A minibinder against Brugia malayi peroxiredoxin 1

The starting design was a 63-residue minibinder that sat with two helices and an N-terminal loop against the thioredoxin domain of Brugia malayi peroxiredoxin 1.

Target sequence: LGPKNKAPDFSGTAVVNGDFKTISMKDYKGKWLILFFYPLDFTFVCPTEITAFSDRCAEFQKLNTELIACSCDSHFSHLAWIQTPRSEVGGLGDMKIPVLADFNKDIANAFGVLDHETGISYRGLFLIDPSGEIRHSLVNDLSVGRSVDEAFRTLKAFQF

Starting binder: RRYLSLEELVELFAKAMAEYPDAGDRRRFDRQVGLFARNVLSEEGRRRGSALMREQKRRYGVQ

Co-folded model of the target and the binder:
Amino acid sequence: LGPKNKAPDFSGTAVVNGDFKTISMKDYKGKWLILFFYPLDFTFVCPTEITAFSDRCAEFQKLNTELIACSCDSHFSHLAWIQTPRSEVGGLGDMKIPVLADFNKDIANAFGVLDHETGISYRGLFLIDPSGEIRHSLVNDLSVGRSVDEAFRTLKAFQF
Amino acid sequence: RRYLSLEELVELFAKAMAEYPDAGDRRRFDRQVGLFARNVLSEEGRRRGSALMREQKRRYGVQ
Repeated sequence: LGPKNKAPDFSGTAVVNGDFKTISMKDYKGKWLILFFYPLDFTFVCPTEITAFSDRCAEFQKLNTELIACSCDSHFSHLAWIQTPRSEVGGLGDMKIPVLADFNKDIANAFGVLDHETGISYRGLFLIDPSGEIRHSLVNDLSVGRSVDEAFRTLKAFQF
Repeated sequence: RRYLSLEELVELFAKAMAEYPDAGDRRRFDRQVGLFARNVLSEEGRRRGSALMREQKRRYGVQ
């Protein structure tokens, strides 16, 4: 699923400020949205990238842009990971952006990032404009979640 | 906002498993709990968590 496509609708339970909250695509109408997928909670590699986006979410918000992290893990798994401080081995810590659960895999499947053999998502990032159209996407790029600066530059380029 | 204790997390996990109607989903979530235990918890935490989980699973009728 790539540029010029209407982004799939979604709705799901996210952890937002430590609480469970239903979020959906309609909540982001009129705003830019970066939706990014990661494969699996509790892995040592993923937290740095996820926390980097969260720590810098205010920079995106100044550009009318919200961020969502998503995986096919349960929202209970997300909560447990958030409840583990970053100072602990394998911890994620508090998050300033929603961590969306896609346990039934419908969202990952709709965005074309579901690995059907394993039931987890590939790494993917989708830039969605205020009308709900995908303007930029990266899938299976090992560097996608590592570069908040690249996502920020790309956002500004499309907003210009 | 305060962090949940291990006991509170384990009860939450067991209750969550009981709320999944599909056995495959429950087993998948249980594997995720296993990853939490292996990658996050200390050895003592794993021992305590395992004992607590077995008790909570019996209470909620979860396999």

All structures were computed, and the binding changes reflect a model's assessment of each variant's interface, with nothing measured.

The binder's first helix laid L9, L12, F13 and A16 against target F76 and A80. Its second helix ran from target F103, met by D25 and R28, to target F42, met by Q32, F36, N39 and V40. Between the helices, binder Y20 reached target S74 and F103, while the N-terminal loop held target Q83. This design served as the first lead.

When Y20W and F36V were introduced together, what we saw was far looser predicted binding. The model could no longer place the binder with confidence. Y20 had hydrogen-bonded to target S74 and rested on F103, and F36 had covered target F42 and A80. Tryptophan lacks the hydroxyl and valine has much less reach, so either could have been responsible.

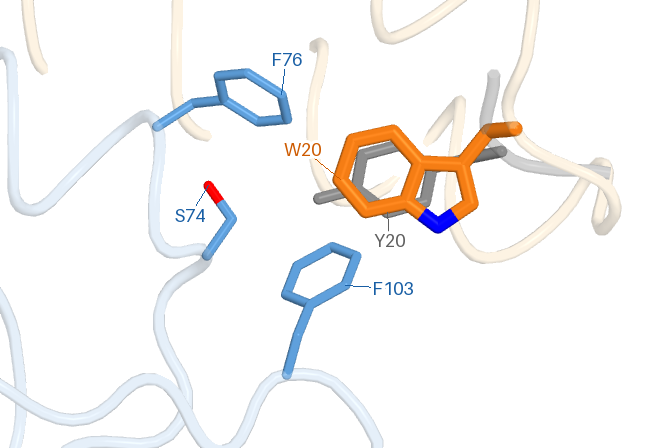
Y20W near target S74, F76 and F103, with the old side chain gray, the new one orange and the target's residues blue. Here and below, any dashes link polar atoms that lie close in one sampled model; a bond that most other predictions lack is treated as absent in the text.

Relative to the current lead, Y20R alone was predicted to bind far worse, again without a reliable pose. A flexible, charged side chain was presumably a poor replacement for a ring that could both lie against target F103 and offer a hydroxyl to S74.

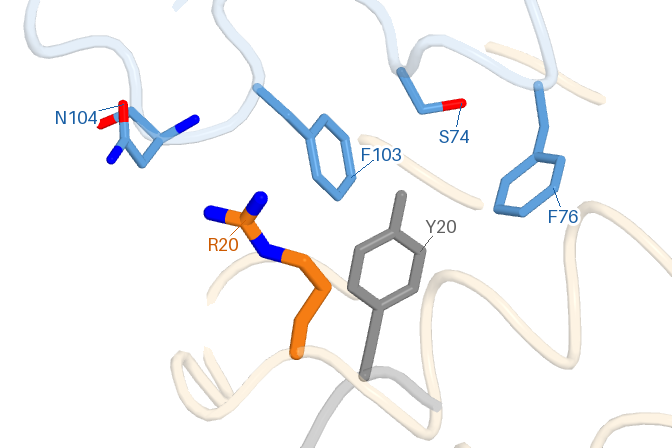
Y20R with target S74, F76, F103 and N104.

When the binder carried V40I, its predicted affinity rose. Valine had touched target F42 and T84, and isoleucine kept both while also reaching G90. The extra methyl group probably filled a little unused space against that target loop. This variant became the current lead.

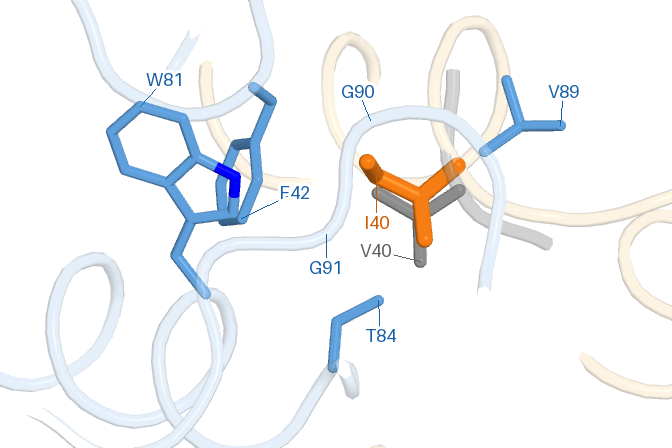
V40I among target F42, T84, V89 and G90.

Once F13W was made, predicted recognition of the target deteriorated sharply. Tryptophan still sat on target A80, as phenylalanine had, but binder Y20 lost its hydrogen bond to target S74. The larger ring may have disturbed the seating of the first helix, though the contacts alone hardly explained so large a drop.

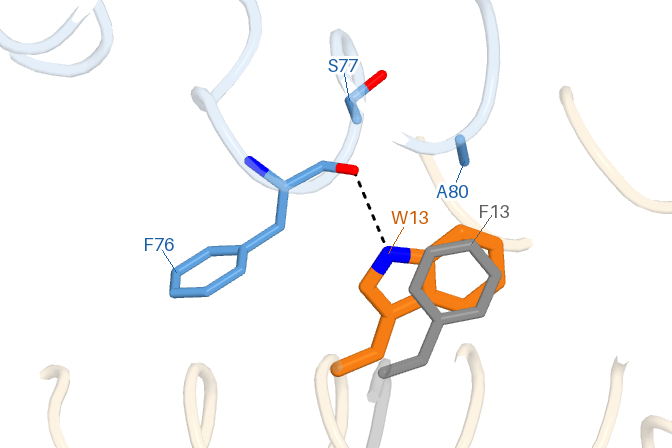
F13W beside target F76, S77 and A80.

Here is what L12N, D25S, F29L and F36L did together: they greatly lowered predicted affinity. N12 kept target F76 but let go of L79, L29 moved from target S74 and F76 to F103, and L36 held F42 without A80. S25 stayed on target F103. Binder Y20 also lost target S74 and F76, and new contacts elsewhere, including a hydrogen bond from binder R31 to the target T118 backbone, did not compensate. Thinner hydrophobic cover was a plausible cause, but no single substitution could be blamed.

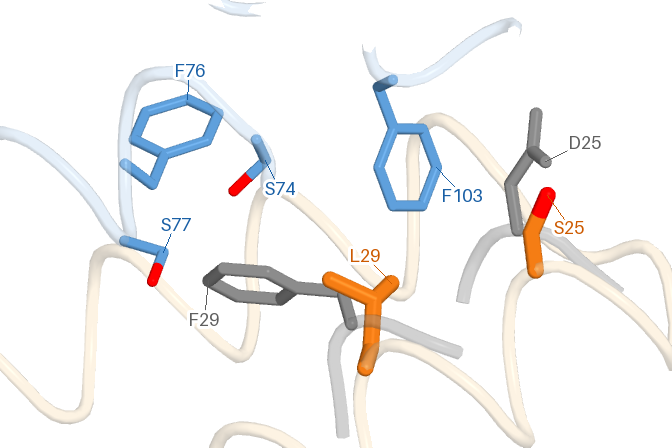
F29L and D25S near target S74, F76, S77 and F103.

The consequence of Y3F was weakened predicted binding. Tyrosine had lain on target Q83 and P85, whereas phenylalanine met T84 and E88 in a shifted pose, and binder I40 came off target T84. The hydroxyl had no hydrogen bond to the target, so why removing it moved the binder was unclear.

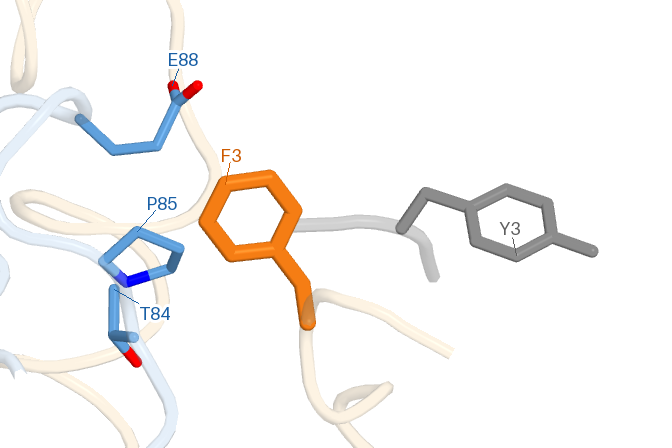
Y3F near target T84, P85 and E88, with the old binder laid onto the new pose.

With L12F, R28S, F29Y and Q32R introduced, the model gave much looser binding and no dependable pose. In the lead, R28 had hydrogen-bonded to the backbone of target C72 and F103, and Q32 to target D73, while L12 and F29 both leaned on target F76. Serine was probably too short to reach that backbone, and the three larger side chains may have crowded the interface, but these effects could not be separated.

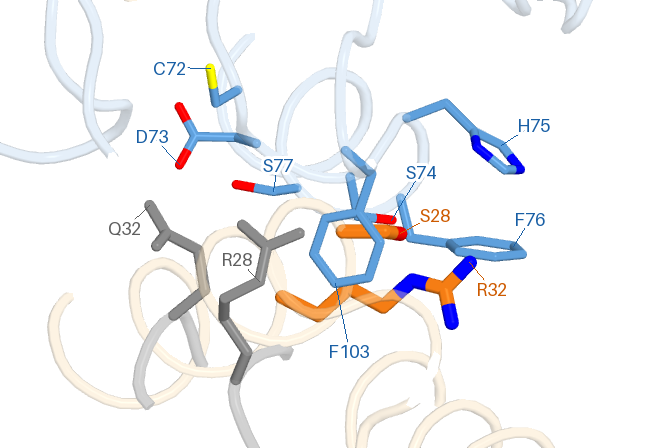
Q32R and R28S near target C72, D73, S74 and F103, with the variant laid onto the earlier design's pose.

Against the current lead, Y20P with F29Y was expected to bind far worse, and its placement was uncertain. Proline removed a ring that touched target F76 and F103, along with the hydrogen bond to S74, and would also have constrained the binder's loop. Y29 added a hydroxyl where phenylalanine had fitted against target S74 and F76. The earlier Y20R result made position 20 a suspect, without clearing Y29.

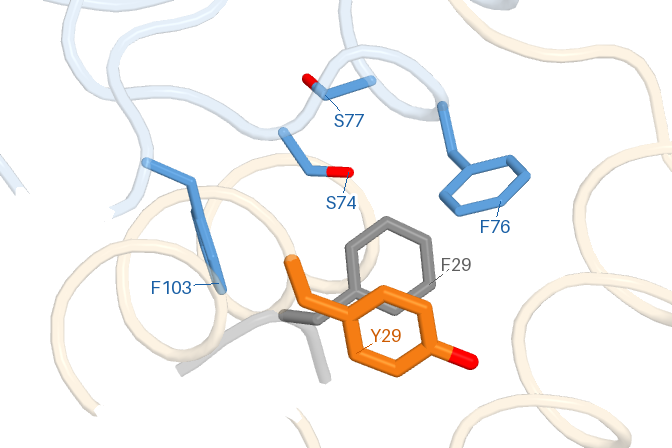
F29Y beside target S74, F76, S77 and F103, with the variant laid onto the earlier design's pose.

When the binder carried F36V and I40M, its predicted affinity fell steeply, and no convincing complex emerged. Both original side chains had covered target F42, with F36 also reaching A80 and I40 reaching T84 and G90. This was the second poor result involving V36, which suggested that a short, branched residue left F42 too exposed, although it was never tested alone.

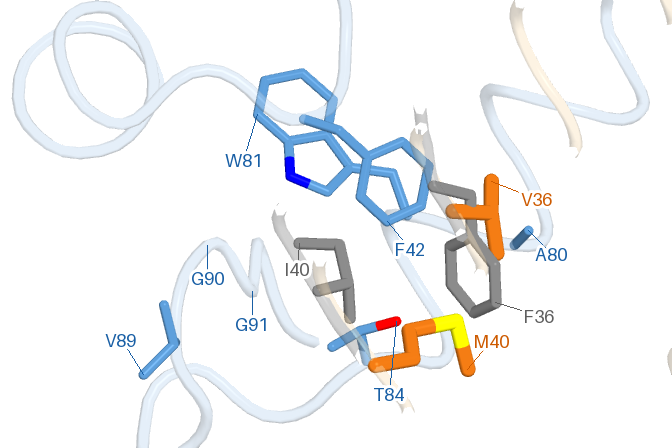
I40M and F36V around target F42, A80, T84 and G90.

After Y3N, R28Q, Q32N and L35I were made, modelled recognition deteriorated badly and the pose shifted. Q28 and N32 both hydrogen-bonded to target D73, in place of R28's backbone bonds and Q32's bond to D73. I35 spread from target F42 onto L40 and T43, and binder D25 gained a salt bridge to target K105. At the other end, N3 left target Q83 and P85 for E88, binder L4 lost its hold on Q83, and binder L9 left A80. The new contacts apparently could not make up for that detachment.

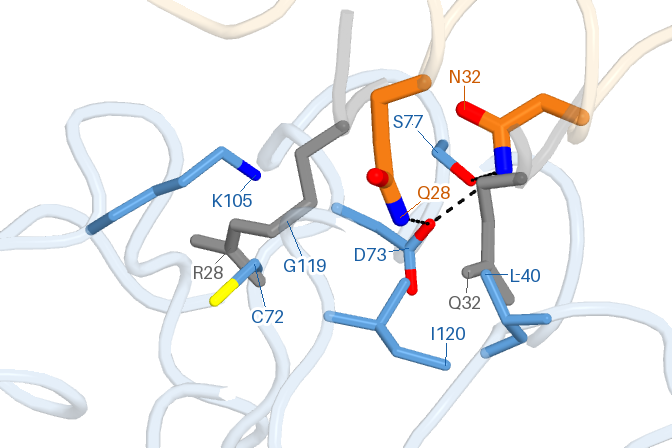
R28Q and Q32N near target C72, D73, S77 and K105, with the old binder laid onto the new pose.

What R2F and A16D did was to lower predicted affinity drastically, leaving no trustworthy pose. R2 had only grazed target Q83, whereas A16 had sat against target F76. Pressing a carboxylate onto an aromatic face is costly because it must shed water, so D16 was the likelier, though unproven, cause.

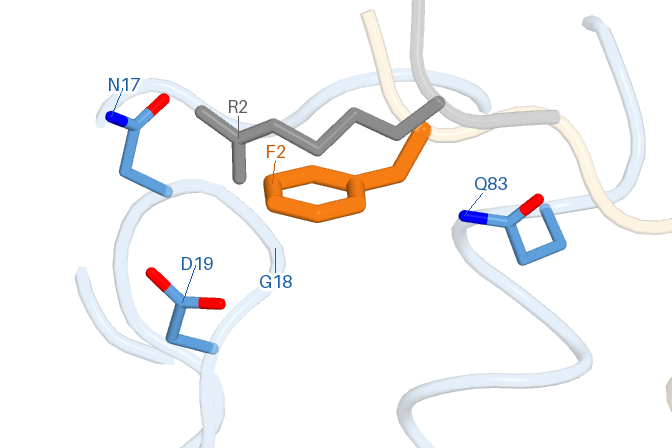
R2F near target N17, G18, D19 and Q83, with the variant laid onto the earlier design's pose.

The consequence of L4M with A16G was strengthened predicted binding. M4 kept leucine's packing and backbone hydrogen bond with target Q83, while G16 all but withdrew from target F76. Binder E19 now reached target F76, L12 added target A80 and Y3 added target T84, although I40 lost T84. Removing the methyl group may have let the helix settle differently, but methionine could equally have contributed. Both substitutions were carried forward.

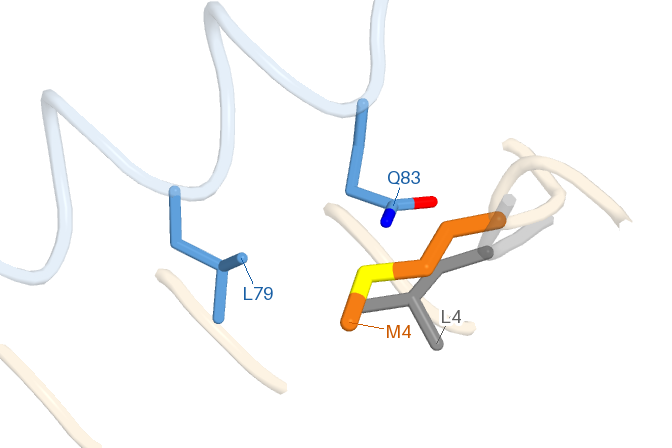
L4M against target L79 and Q83.

On introducing L9V, F29L, Q32E and F36Y, we saw tighter predicted binding. V9 stayed on target A80, Y36 stayed on F42, and L29 exchanged S74 for F103 while keeping F76. E32 gave up glutamine's hydrogen bond to target D73, but bonded to both the side chain and backbone of target S74 and touched S77. Those bonds may have outweighed the repulsion from nearby D73. Binder F13 moved from target A80 to F76 and S77, L12 also left A80, and M4's bond with target Q83 became backbone to backbone. All four substitutions entered the current lead, with the credit undivided. F29L had earlier been part of a much poorer variant, a reminder that a group's result says little about each member.

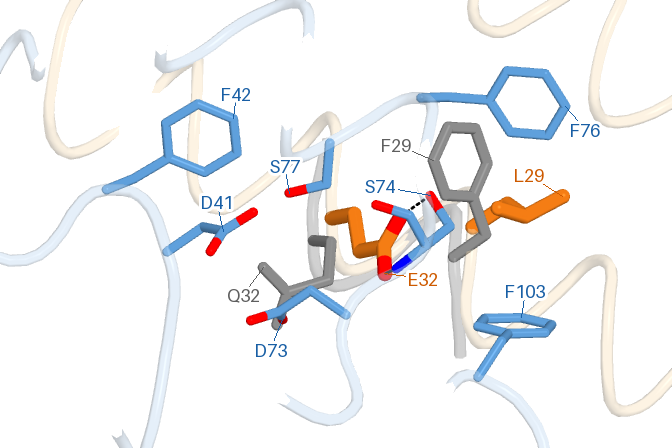
Q32E and F29L near target D73, S74, S77, F76 and F103.

Compared with this lead, Y3R was predicted to bind worse. Arginine kept target P85 and formed a salt bridge with E88, and binder R1 gained another with target D94. However, tyrosine's packing on target Q83 and T84 disappeared, as did M4's backbone bond to Q83 and binder V9's contact with target A80. Exposed salt bridges were probably worth less than a well-seated loop.

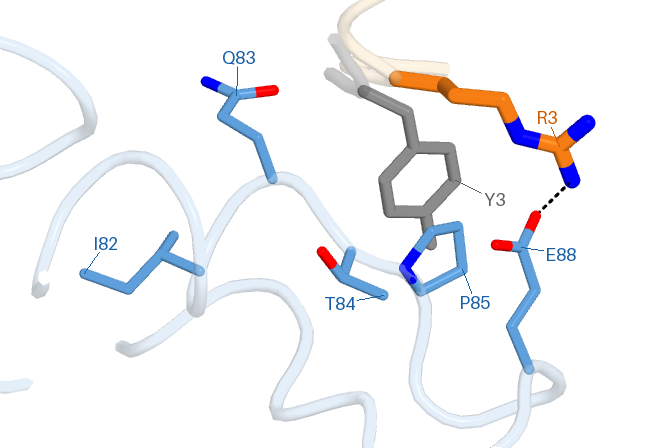
Y3R near target Q83, T84, P85 and E88.

With R28Q in the binder, predicted affinity held about steady. Glutamine retained the hydrogen bond to the target C72 backbone and the packing on F103. It lost the bond to the F103 backbone but made one to target K105, whose positive charge had been close to the arginine. The exchange seemed roughly even, and the lead kept R28.

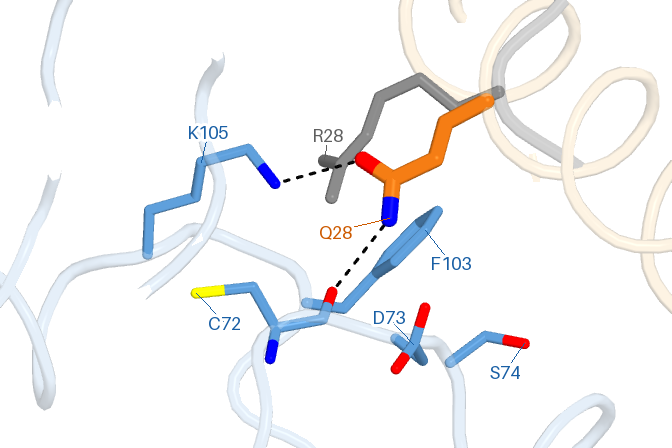
R28Q with target C72, F103 and K105.

When E32Q and N39D were made, predicted recognition deteriorated severely, and the model found no secure pose. E32 had been bonded to target S74, and N39 to the backbone of target F42. If N39's amide was the donor in that bond, aspartate could not have replaced it. Earlier leads had accommodated Q32, which pointed toward D39, although the surrounding residues had since changed.

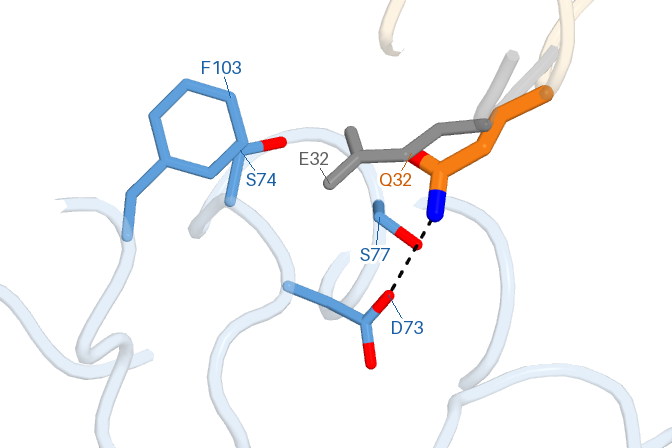
E32Q near target D73, S74, S77 and F103.

The best design overall therefore carried L4M, L9V, A16G, F29L, Q32E, F36Y and V40I. It had a confidently modelled interface and was predicted to bind far better than the start.

Final binder: RRYMSLEEVVELFAKGMAEYPDAGDRRRLDREVGLYARNILSEEGRRRGSALMREQKRRYGVQ

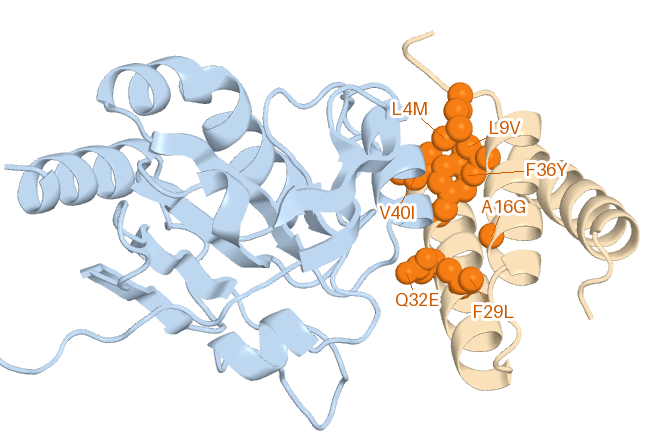
The final complex, with the target pale blue, the binder pale orange and the side chains that differ from the start as orange spheres.

For this target, the predictions favored hydrophobic cover over three phenylalanines. Target F76 and F103 were covered by binder L12, F13, Y20 and L29, and target F42 by binder L35, Y36 and I40. Position 20 did best as tyrosine, even though its bond to target S74 was absent from the final model. Position 36 suited an aromatic ring, 40 preferred isoleucine to valine, and 16 accommodated alanine or glycine. At the edge, Y3 and an aliphatic residue at 4 held the binder against target Q83.

The favored polar groups were those placed to hydrogen-bond with the target's backbone: arginine or glutamine at 28 for C72, glutamate at 32 for S74, and asparagine at 39 for F42. The predictions argued against tryptophan at 13, arginine at 20, and phenylalanine or arginine at 3. On the weaker evidence of combined substitutions, they also discouraged aspartate at 16 or 39, tyrosine at 29 and valine at 36. New salt bridges did not pay when they came at the cost of the packing around target Q83.